The starting design was an antibody Fv directed at the nucleoid-associated protein YbaB from Mycobacteriaceae. Its heavy chain lay across a target loop and the neighbouring helix, while its light chain covered adjacent strands and the far part of that helix.

Target sequence: MTEPDLTFFRALEQQYQETMTKARAGGHILNSAVEELKGLRGWARSAQGHVEAEANGNGALTNLRLDDSVTKLSPKIVGQIVVATAAAAAGQAFDHRERVLAQLLVDLKNPQP

Starting design: VH: QVQLVQSGAEMKKPGSSVKVSCKASGGTAFDASVDWVRQAPGQGLEWMGGIDLISDTKKYAEKFQGRLTITADRATNTAYMELSSLRFEDTAIYYCARLVLDLVTYTYEDYWGQGTLVTVSS VL: DIVMTQSPLSLPVTPGEPASISCRSNQSRNDSFRDNSLNWYLQRPGQSPQVLIYFAYSRAPGVPDRFSGSGSGTDFTLKISRVEAEDVGVYYCMQHVEHRMTFGPGTKVDIK

Here is the predicted structure of the unmutated complex.
């Protein structure tokens, strides 16, 4: 090998090391997103705080809280507010999940440690 | 879409009262509140109180307890605030705000009136 | 008593560049869905406040996707990915505390 050939192979080694650094950064980005998705929650409250709801990343209700103020409302109205608040919490969880996934795709395009 | 229209600007003397109206056009008030928020010149937003239109429950910030009265007239779809014993520091823009959780779409809709300037001066 | 703070209180910006506003509660209510019920409002000059973000993350209808919210617990951030001239105004964070709207002091965003 000539001296110009050695310069060429050193440039290739540098390119390989830069590629591996980006791959490791991508792995960290992916692991971080997986952890965020595992713990994903959505929350909502009714307009006056009669009902507060929590949903997971699949939209399942994981917590429901009824404020004492619900005792001033009819059971029918409370039921309607509970359904709406739970659905809003699920919608918020889905919006949050979509943003985590969208940011993950952006970060994976140009991984930076 | 719901639109909130407030009554016009008022010039008041210390010790008097002011009544500000907030009329909603469109929509219904199921699972809705009307909140009153004021903003003194050069200052931030300050919550004063609100009314739950379903239960007719009223809430007041401690600072305004005893001088603030919030009411609503469902027939005209209008909410009111009345602030008595006015002081110079009550000079502010007074906003009504309505947060509605839509029971069909399960989304929040947030409406604010245009604001009512109340000036308290001698 | 729960106090909301914002940082910075004044934010000069250049159009096309990103901006970031912090909101902090002075204590957790030890309740994840009460702590995360944080809204962001924009008040443009001469206008009423308008909501940008519900519940830390959810953009209100019609709000451009250059606005995003993040955070949890006691620390929340509003980001504008590319500032536009129409984004000038005062930004407030708000939480419901004991059924009241509790606002931060506001962050004035203005063009340099």
């Amino acid at each position: 090998m000539t001296e110009p050939d050695l310069t060429f192979f050193r440039a290739l080694e540098q390119q390989y090391q830069e590629t591996m650094t980006k791959a490791r950064a991508g792995g960290h980005i992916l692991n971080s997103a997986v952890e965020e998705l595992k713990g994903l929650r959505g929350w909502a409250r009714s307009a006056q705080g009669h009902v507060e709801a929590e949903a997971n990343g699949n939209g399942a209700l994981t917590n429901l809280r009824l404020d004492d103020s619900v005792t001033k409302l009819s059971p029918k109205i409370v039921g309607q507010i509970v359904v709406a608040t739970a659905a809003a919490a699920a919608g918020q969880a889905f919006d949050h999940r979509e943003r985590v996934l969208a940011q993950l795709l952006v970060d994976l395009k140009n991984p930076q440690p | 879409q719901v639109q909130l229209v407030q009554s016009g600007a008022e010039m008041k003397k210390p010790g008097s009262s002011v009544k500000v109206s907030c009329k909603a056009s469109g929509g219904t008030a199921f699972d809705a509140s009307v909140d009153w928020v004021r903003q003194a010149p050069g200052q931030g937003l300050e919550w004063m109180g609100g009314i739950d239109l379903i239960s007719d429950t009223k809430k007041y910030a401690e600072k305004f307890q005893g001088r603030l009265t919030i009411t609503a007239d469902r027939a005209t779809n209008t909410a009111y605030m009345e602030l008595s014993s006015l002081r110079f520091e009550d000079t502010a823009i007074y906003y009504c705000a309505r947060l509605v959780l839509d029971l069909v779409t399960y989304t929040y809709e947030d409406y604010w009136g245009q604001g009512t300037l109340v000036t308290v001066s001698s | 008593d729960i106090v909301m703070t914002q940082s910075p209180l004044s934010l000069p910006v250049t159009p096309g560049e990103p901006a970031s506003i912090s909101c902090r509660s002075n204590q957790s209510r030890n309740d994840s869905f009460r702590d995360n019920s944080l809204n962001w409002y924009l008040q443009r000059p001469g206008q009423s406040p308008q909501v940008l973000i519900y519940f830390a993350y959810s953009r209100a209808p019609g709000v451009p996707d250059r606005f995003s919210g993040s955070g949890s617990g006691t620390d929340f951030t509003l980001k504008i990915s590319r500032v536009e001239a129409e984004d000038v105004g005062v930004y407030y964070c708000m939480q419901h505390v004991e059924h009241r709207m509790t606002f931060g002091p506001g962050t004035k965003v203005d063009i340099k």

All structures and binding outcomes here were computed from predictions of the interface, not measured. Binder residues carry H: (heavy) or L: (light) and are numbered sequentially along each chain; unprefixed residues belong to the target.

H:Ser33 and H:Asp52 hydrogen-bonded to Gln48 and His50 in the loop, and H:Leu101 and H:Tyr106 rested on the helix around Ala84. Light-chain aromatics gathered around Trp43 and Arg45. Each design below was made from, and compared with, the best so far, called the reference.

## Design 1: H:L103F

H:Leu103 in CDR-H3, which only grazed Gln80 and Ala84, became phenylalanine. Put simply, H:L103F was predicted to leave the binder sticking much as before. The ring settled against Ile81 and Ala84, but this extra hydrophobic contact apparently added little, and the starting design remained the reference.

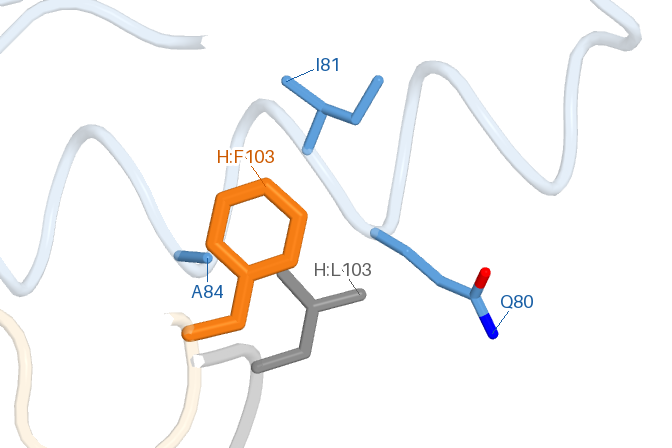
H:L103F near Gln80, Ile81 and Ala84, with the old side chain gray, the new one orange and target residues blue. Dashes in these pictures mark polar contacts in a single prediction; only those that persist from model to model count as bonds in the text.

## Design 2: H:D31E, H:I54V, L:S37R

H:Asp31, against Ser46 and Ala47, was lengthened; H:Ile54, against Leu73, was shortened; and L:Ser37, without a steady partner, became arginine. The predicted outcome, relative to the reference, was a large loss. The complex could not be placed reliably, so no contacts explained the result and no single mutation could be blamed.

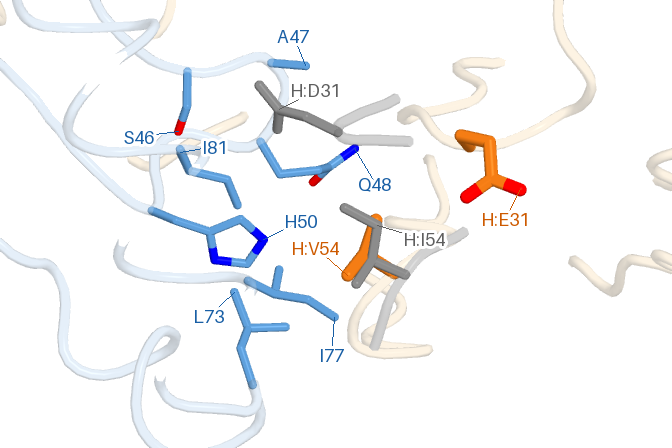
H:D31E and H:I54V overlaid on the reference pose, near Ser46, Ala47 and Leu73.

## Design 3: L:F33Y, L:S58N, L:R59Q

L:Phe33 in CDR-L1, lying on Trp43 and Glu52, gained a hydroxyl. In CDR-L2, L:Ser58 and L:Arg59, both skimming the helix near Arg99, became asparagine and glutamine. Binding-wise, the variant was predicted to be severely impaired. No dependable arrangement emerged, leaving the cause unresolved.

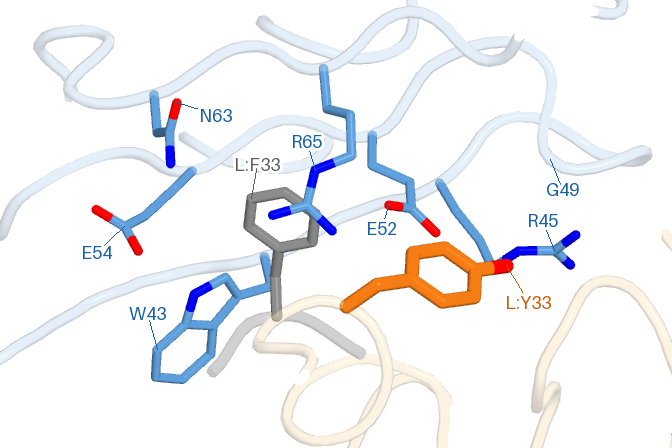
L:F33Y overlaid on the reference pose, near Trp43, Glu52 and Arg65.

## Design 4: L:Y57V

Valine replaced L:Tyr57 in CDR-L2, which leaned on His96 and Arg99 and made a backbone hydrogen bond to the latter. Once L:Y57V was introduced, the modelled binder was neither tighter nor weaker. Valine only brushed Gln92 and Arg99, while L:Ser58 gained a hydrogen bond to Gln92. The ring seemed dispensable, but the mutation was not kept.

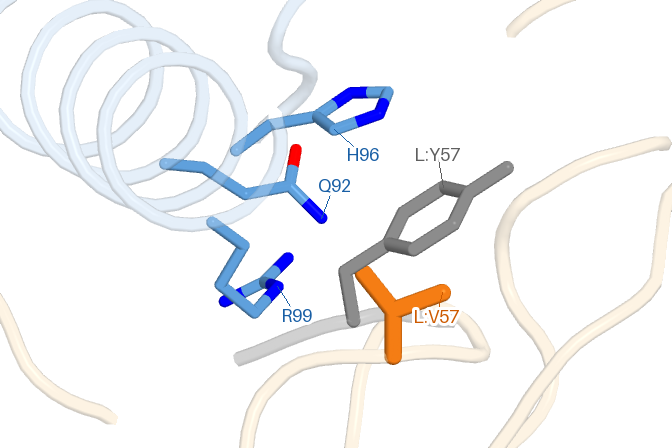
L:Y57V beside Gln92, His96 and Arg99.

## Design 5: L:D31E

L:Asp31 in CDR-L1, salt-bridged to Arg65, was extended to glutamate. Following L:D31E, predicted binding was essentially unaltered, and the reference stood. That bridge disappeared, as did one between L:Arg34 and Glu52, but L:Arg34 also ceased to crowd the like-charged Arg65. Lost attraction and relieved repulsion may have cancelled.

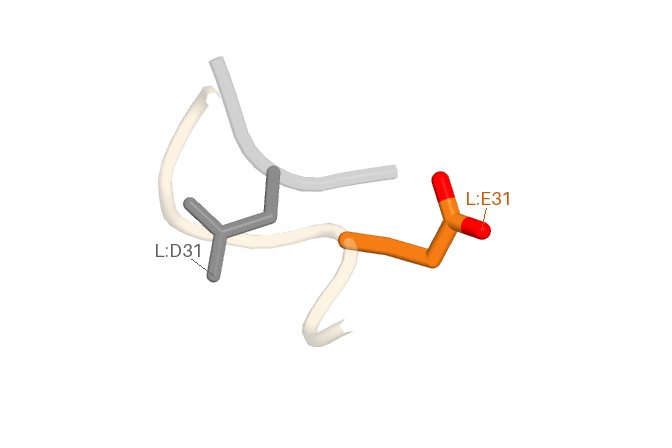
L:D31E, with the earlier binder overlaid on the new pose.

## Design 6: H:T57A

H:Thr57 in CDR-H2, in glancing contact with Lys72, was trimmed to alanine. Put simply, the binder was expected to hold on about as well as before. Alanine found no lasting partner, suggesting that threonine had contributed little in this setting.

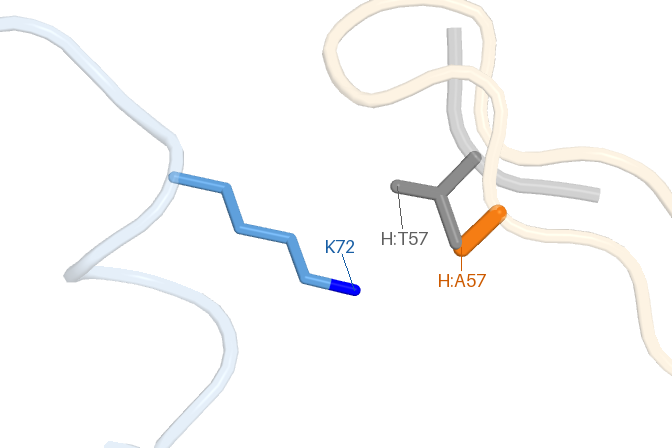
H:T57A beside Lys72.

## Design 7: H:Y106R

Arginine replaced H:Tyr106 in CDR-H3, which covered Ala84 and Ala87. Against the reference, the computed outcome was a wash. Arginine still lay on Ala87, so its long chain and flat tip could probably stand in for the ring on this helix face.

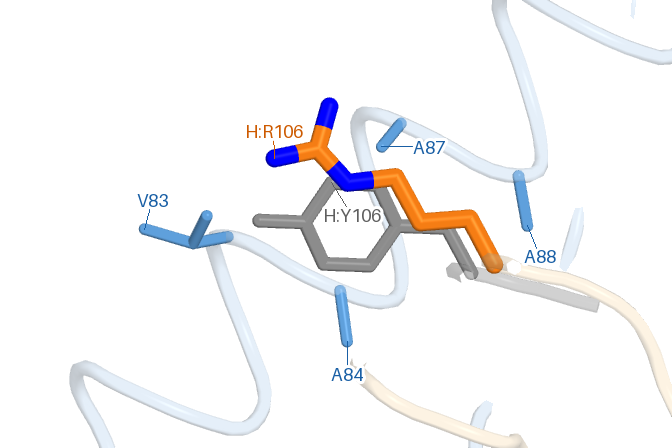
H:Y106R beside Val83, Ala84, Ala87 and Ala88.

## Design 8: H:Y106G, L:F33L, L:R34G

Glycine replaced both H:Tyr106, on the helix, and L:Arg34, which paired with Glu52 close to Arg65. L:Phe33, on Trp43 and Glu52, became leucine. In predicted binding, this variant was badly impaired. It yielded no trustworthy pose. The glycines may have removed packing and loosened their loops, although the mutations' effects could not be separated.

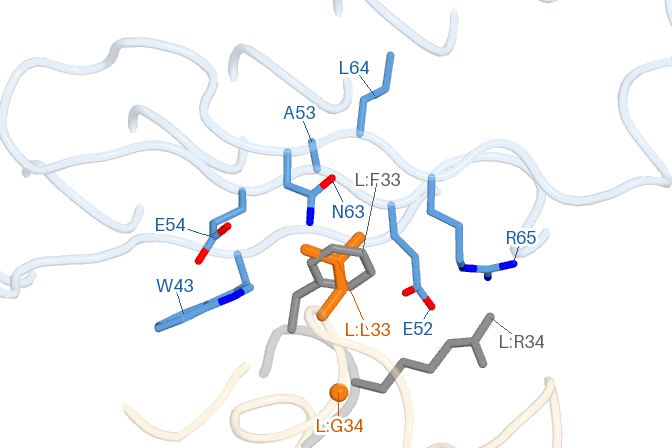
L:F33L and L:R34G near Trp43, Glu52 and Arg65.

## Design 9: H:D35A

H:Asp35 in CDR-H1, which had no stable target contact, became alanine. With H:D35A in place, the binder was predicted to be neither stronger nor weaker. Alanine also stayed clear of the target. Elsewhere, hydrogen bonds to Arg45 appeared while packing on Ile77 and Gln92 was lost, perhaps an even trade.

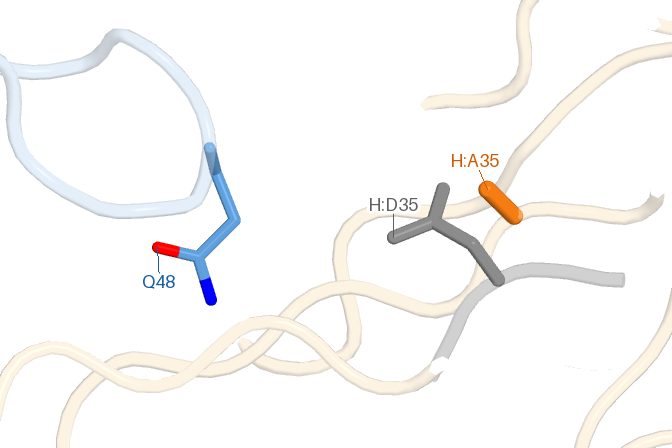
H:D35A near Gln48.

## Design 10: H:L103T

H:Leu103, at the fringe of Gln80 and Ala84, became the smaller, polar threonine. Following H:L103T, modelled binding was about the same. Threonine rested on Ala84. With leucine, phenylalanine and threonine faring alike, this position appeared permissive.

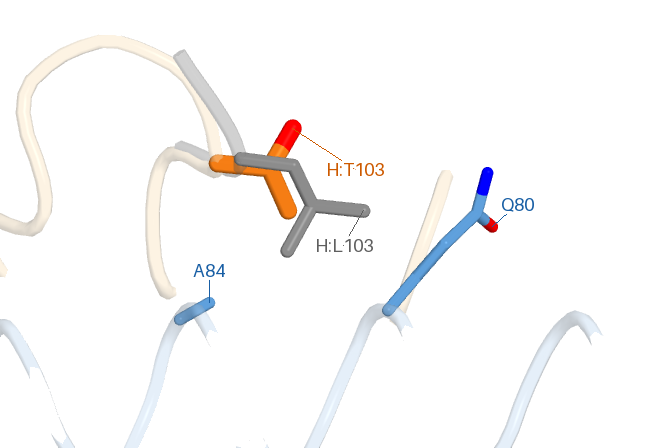
H:L103T beside Gln80 and Ala84.

## Design 11: H:Y106M

H:Tyr106, over Ala84 and Ala87, became methionine. Put simply, H:Y106M was predicted to make the binder stick less tightly. Its placement was too uncertain to assign contacts. Since arginine had been tolerated, the position may prefer a large side chain with a flat, polar end over a flexible, purely greasy one.

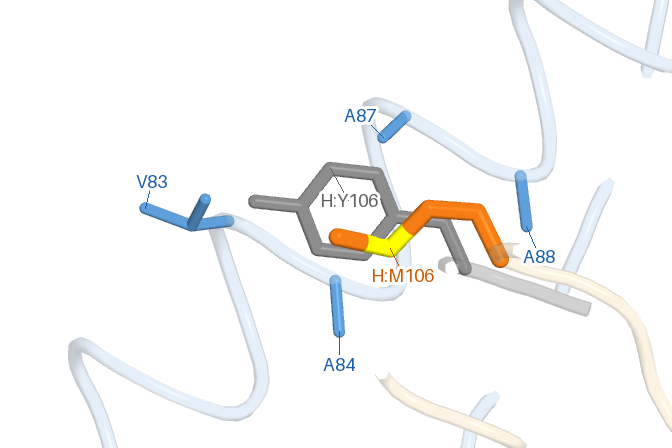
H:Y106M beside Val83, Ala84, Ala87 and Ala88.

## Design 12: H:L101I

H:Leu101 in CDR-H3, seated on Ala84 and Thr85, was exchanged for its isomer. The predicted result was a draw with the reference. Isoleucine kept both contacts and reached Ala88, so either branching pattern seemed to suit these small helix residues.

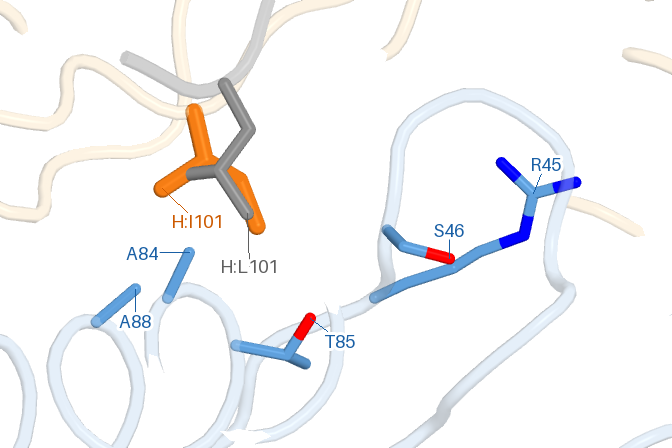
H:L101I near Ala84, Thr85 and Ala88.

## Design 13: H:T57R

H:Thr57, just within reach of Lys72, became arginine. Binding-wise, the variant was computed to be essentially unchanged, leaving the starting design as the reference. Arginine formed a salt bridge with Asp67 and a hydrogen bond to the Gln48 backbone. The cost of desolvating and ordering a long, charged side chain may have offset both.

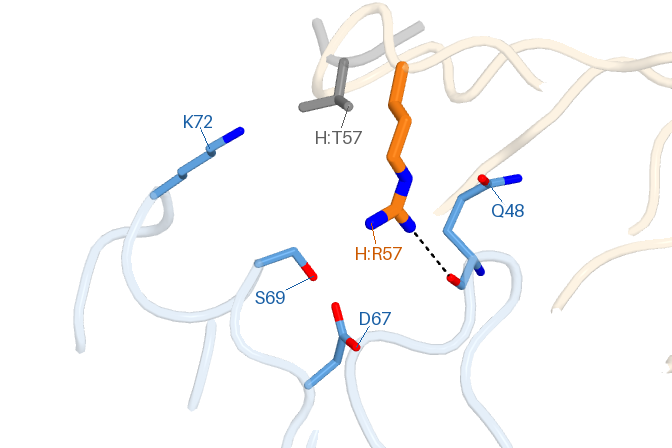
H:T57R near Gln48, Asp67 and Lys72.

## Design 14: L:S37L

L:Ser37 in CDR-L1, which made no consistent target contact, became leucine. Once L:S37L was introduced, the design became a tighter binder in the prediction, and the new reference. Leucine nestled against Trp43, Ala44 and Arg45, and L:Tyr57 gained a hydrogen bond to His96. The nonpolar side chain probably filled space over the strand that serine had left open.

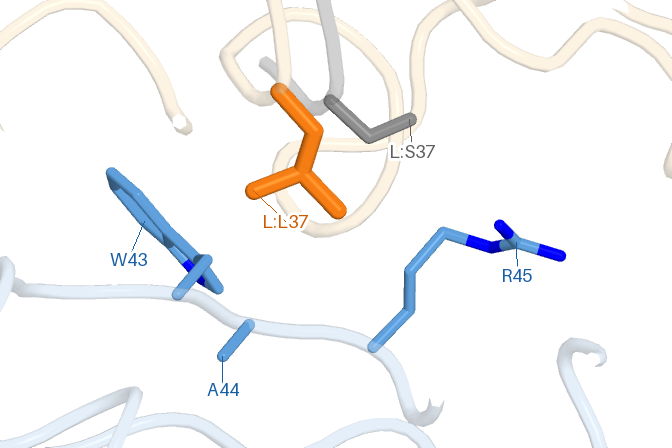
L:S37L beside Trp43, Ala44 and Arg45.

## Design 15: L:F33L

Leucine replaced L:Phe33, which in this reference spread across Trp43, Glu52, Ala53, Glu54, Asn63 and Arg65. Following L:F33L, predicted binding was enhanced, and the mutation was carried forward with L:S37L.

Leucine kept to Trp43, Glu52 and Ala53. L:Ser32 gained a hydrogen bond to Glu54, while L:Arg34 lost its Glu52 bridge and leaned on Arg65. A compact side chain may have preserved the hydrophobic contact while freeing the polar residues beyond it. The same mutation had been part of Design 8, showing how a combination can conceal a potentially useful change.

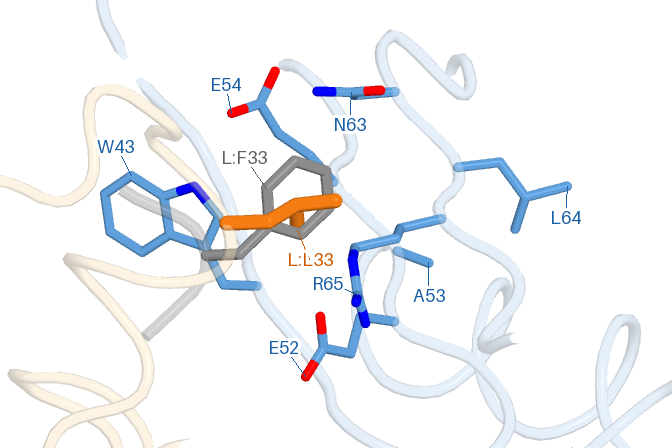
L:F33L near Trp43, Glu52, Ala53 and Glu54.

## Design 16: L:H96D

Aspartate replaced L:His96 in CDR-L3, which lay against Arg45 and hydrogen-bonded to it. Compared with the reference, the predicted outcome was a large loss, and the mutation was dropped. No reliable complex emerged. Although an acid might be expected to suit arginine, aspartate probably lacked the reach and flat packing surface of histidine.

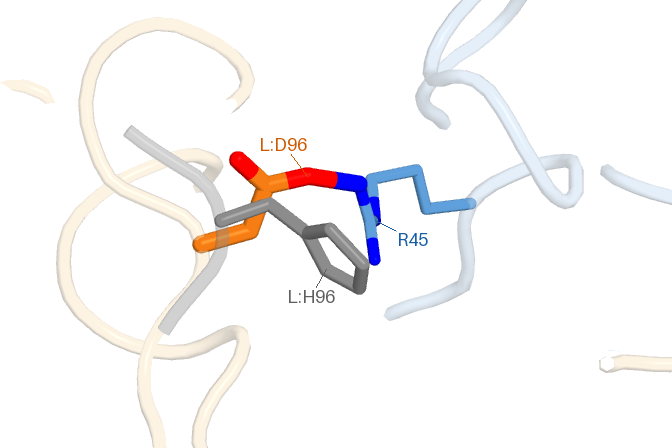
L:H96D beside Arg45.

## Design 17: H:V34L, L:E98D, L:H99N

H:Val34 in CDR-H1 became leucine and L:Glu98 in CDR-L3 became aspartate; neither had held a target contact. Asparagine replaced L:His99, which touched Gly49 and hydrogen-bonded to Asp67. Binding-wise, the variant was predicted to be improved, and all three mutations were kept.

L:Asn99 hydrogen-bonded to Arg45, while the other two still lacked steady partners. H:Thr57 gained a hydrogen bond to Lys72, H:Asp31 reached Ile81, and H:Leu101 reached Ser46. The Arg45 bond was a plausible contributor, but so was loop reshaping by the other mutations, and none was tested alone.

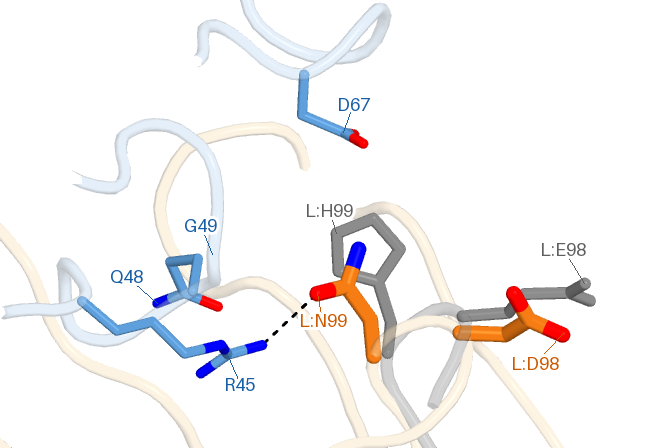
L:H99N and L:E98D near Arg45, Gly49 and Asp67.

## The final design and what the target wants

Design 17 was the best overall, carrying H:V34L, L:F33L, L:S37L, L:E98D and L:H99N. Its predicted binding was far better than that of the start, though its modelled interface was only moderately certain.

Final design: VH: QVQLVQSGAEMKKPGSSVKVSCKASGGTAFDASLDWVRQAPGQGLEWMGGIDLISDTKKYAEKFQGRLTITADRATNTAYMELSSLRFEDTAIYYCARLVLDLVTYTYEDYWGQGTLVTVSS VL: DIVMTQSPLSLPVTPGEPASISCRSNQSRNDSLRDNLLNWYLQRPGQSPQVLIYFAYSRAPGVPDRFSGSGSGTDFTLKISRVEAEDVGVYYCMQHVDNRMTFGPGTKVDIK

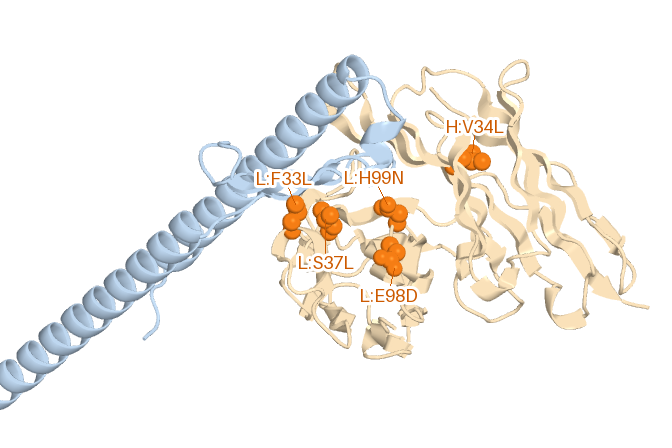
The final complex, with the target pale blue, the binder pale orange and the mutated side chains as orange spheres.

The predictions favored close coverage of the strand from Trp43 to Arg45, with leucine at L:33 and L:37 giving the clearest gains. Around Arg45, they favored keeping L:His96, joined in the best design by another hydrogen-bonding side chain, L:Asn99. L:Phe55 and H:Tyr108 also held this strand, and H:Ser33 and H:Asp52 met the Gln48 loop, but none of these was varied. On the helix, a branched hydrophobe suited H:101, and tyrosine or arginine suited H:106, while H:57, H:103 and L:57 tolerated the substitutions tried.

The predictions argued against aspartate at L:96, methionine at H:106 and, less certainly, glycines in place of large contacting side chains. Salt bridges came and went with little apparent effect, so well-fitted nonpolar packing around Trp43 looked the more promising route to tighter predicted binding.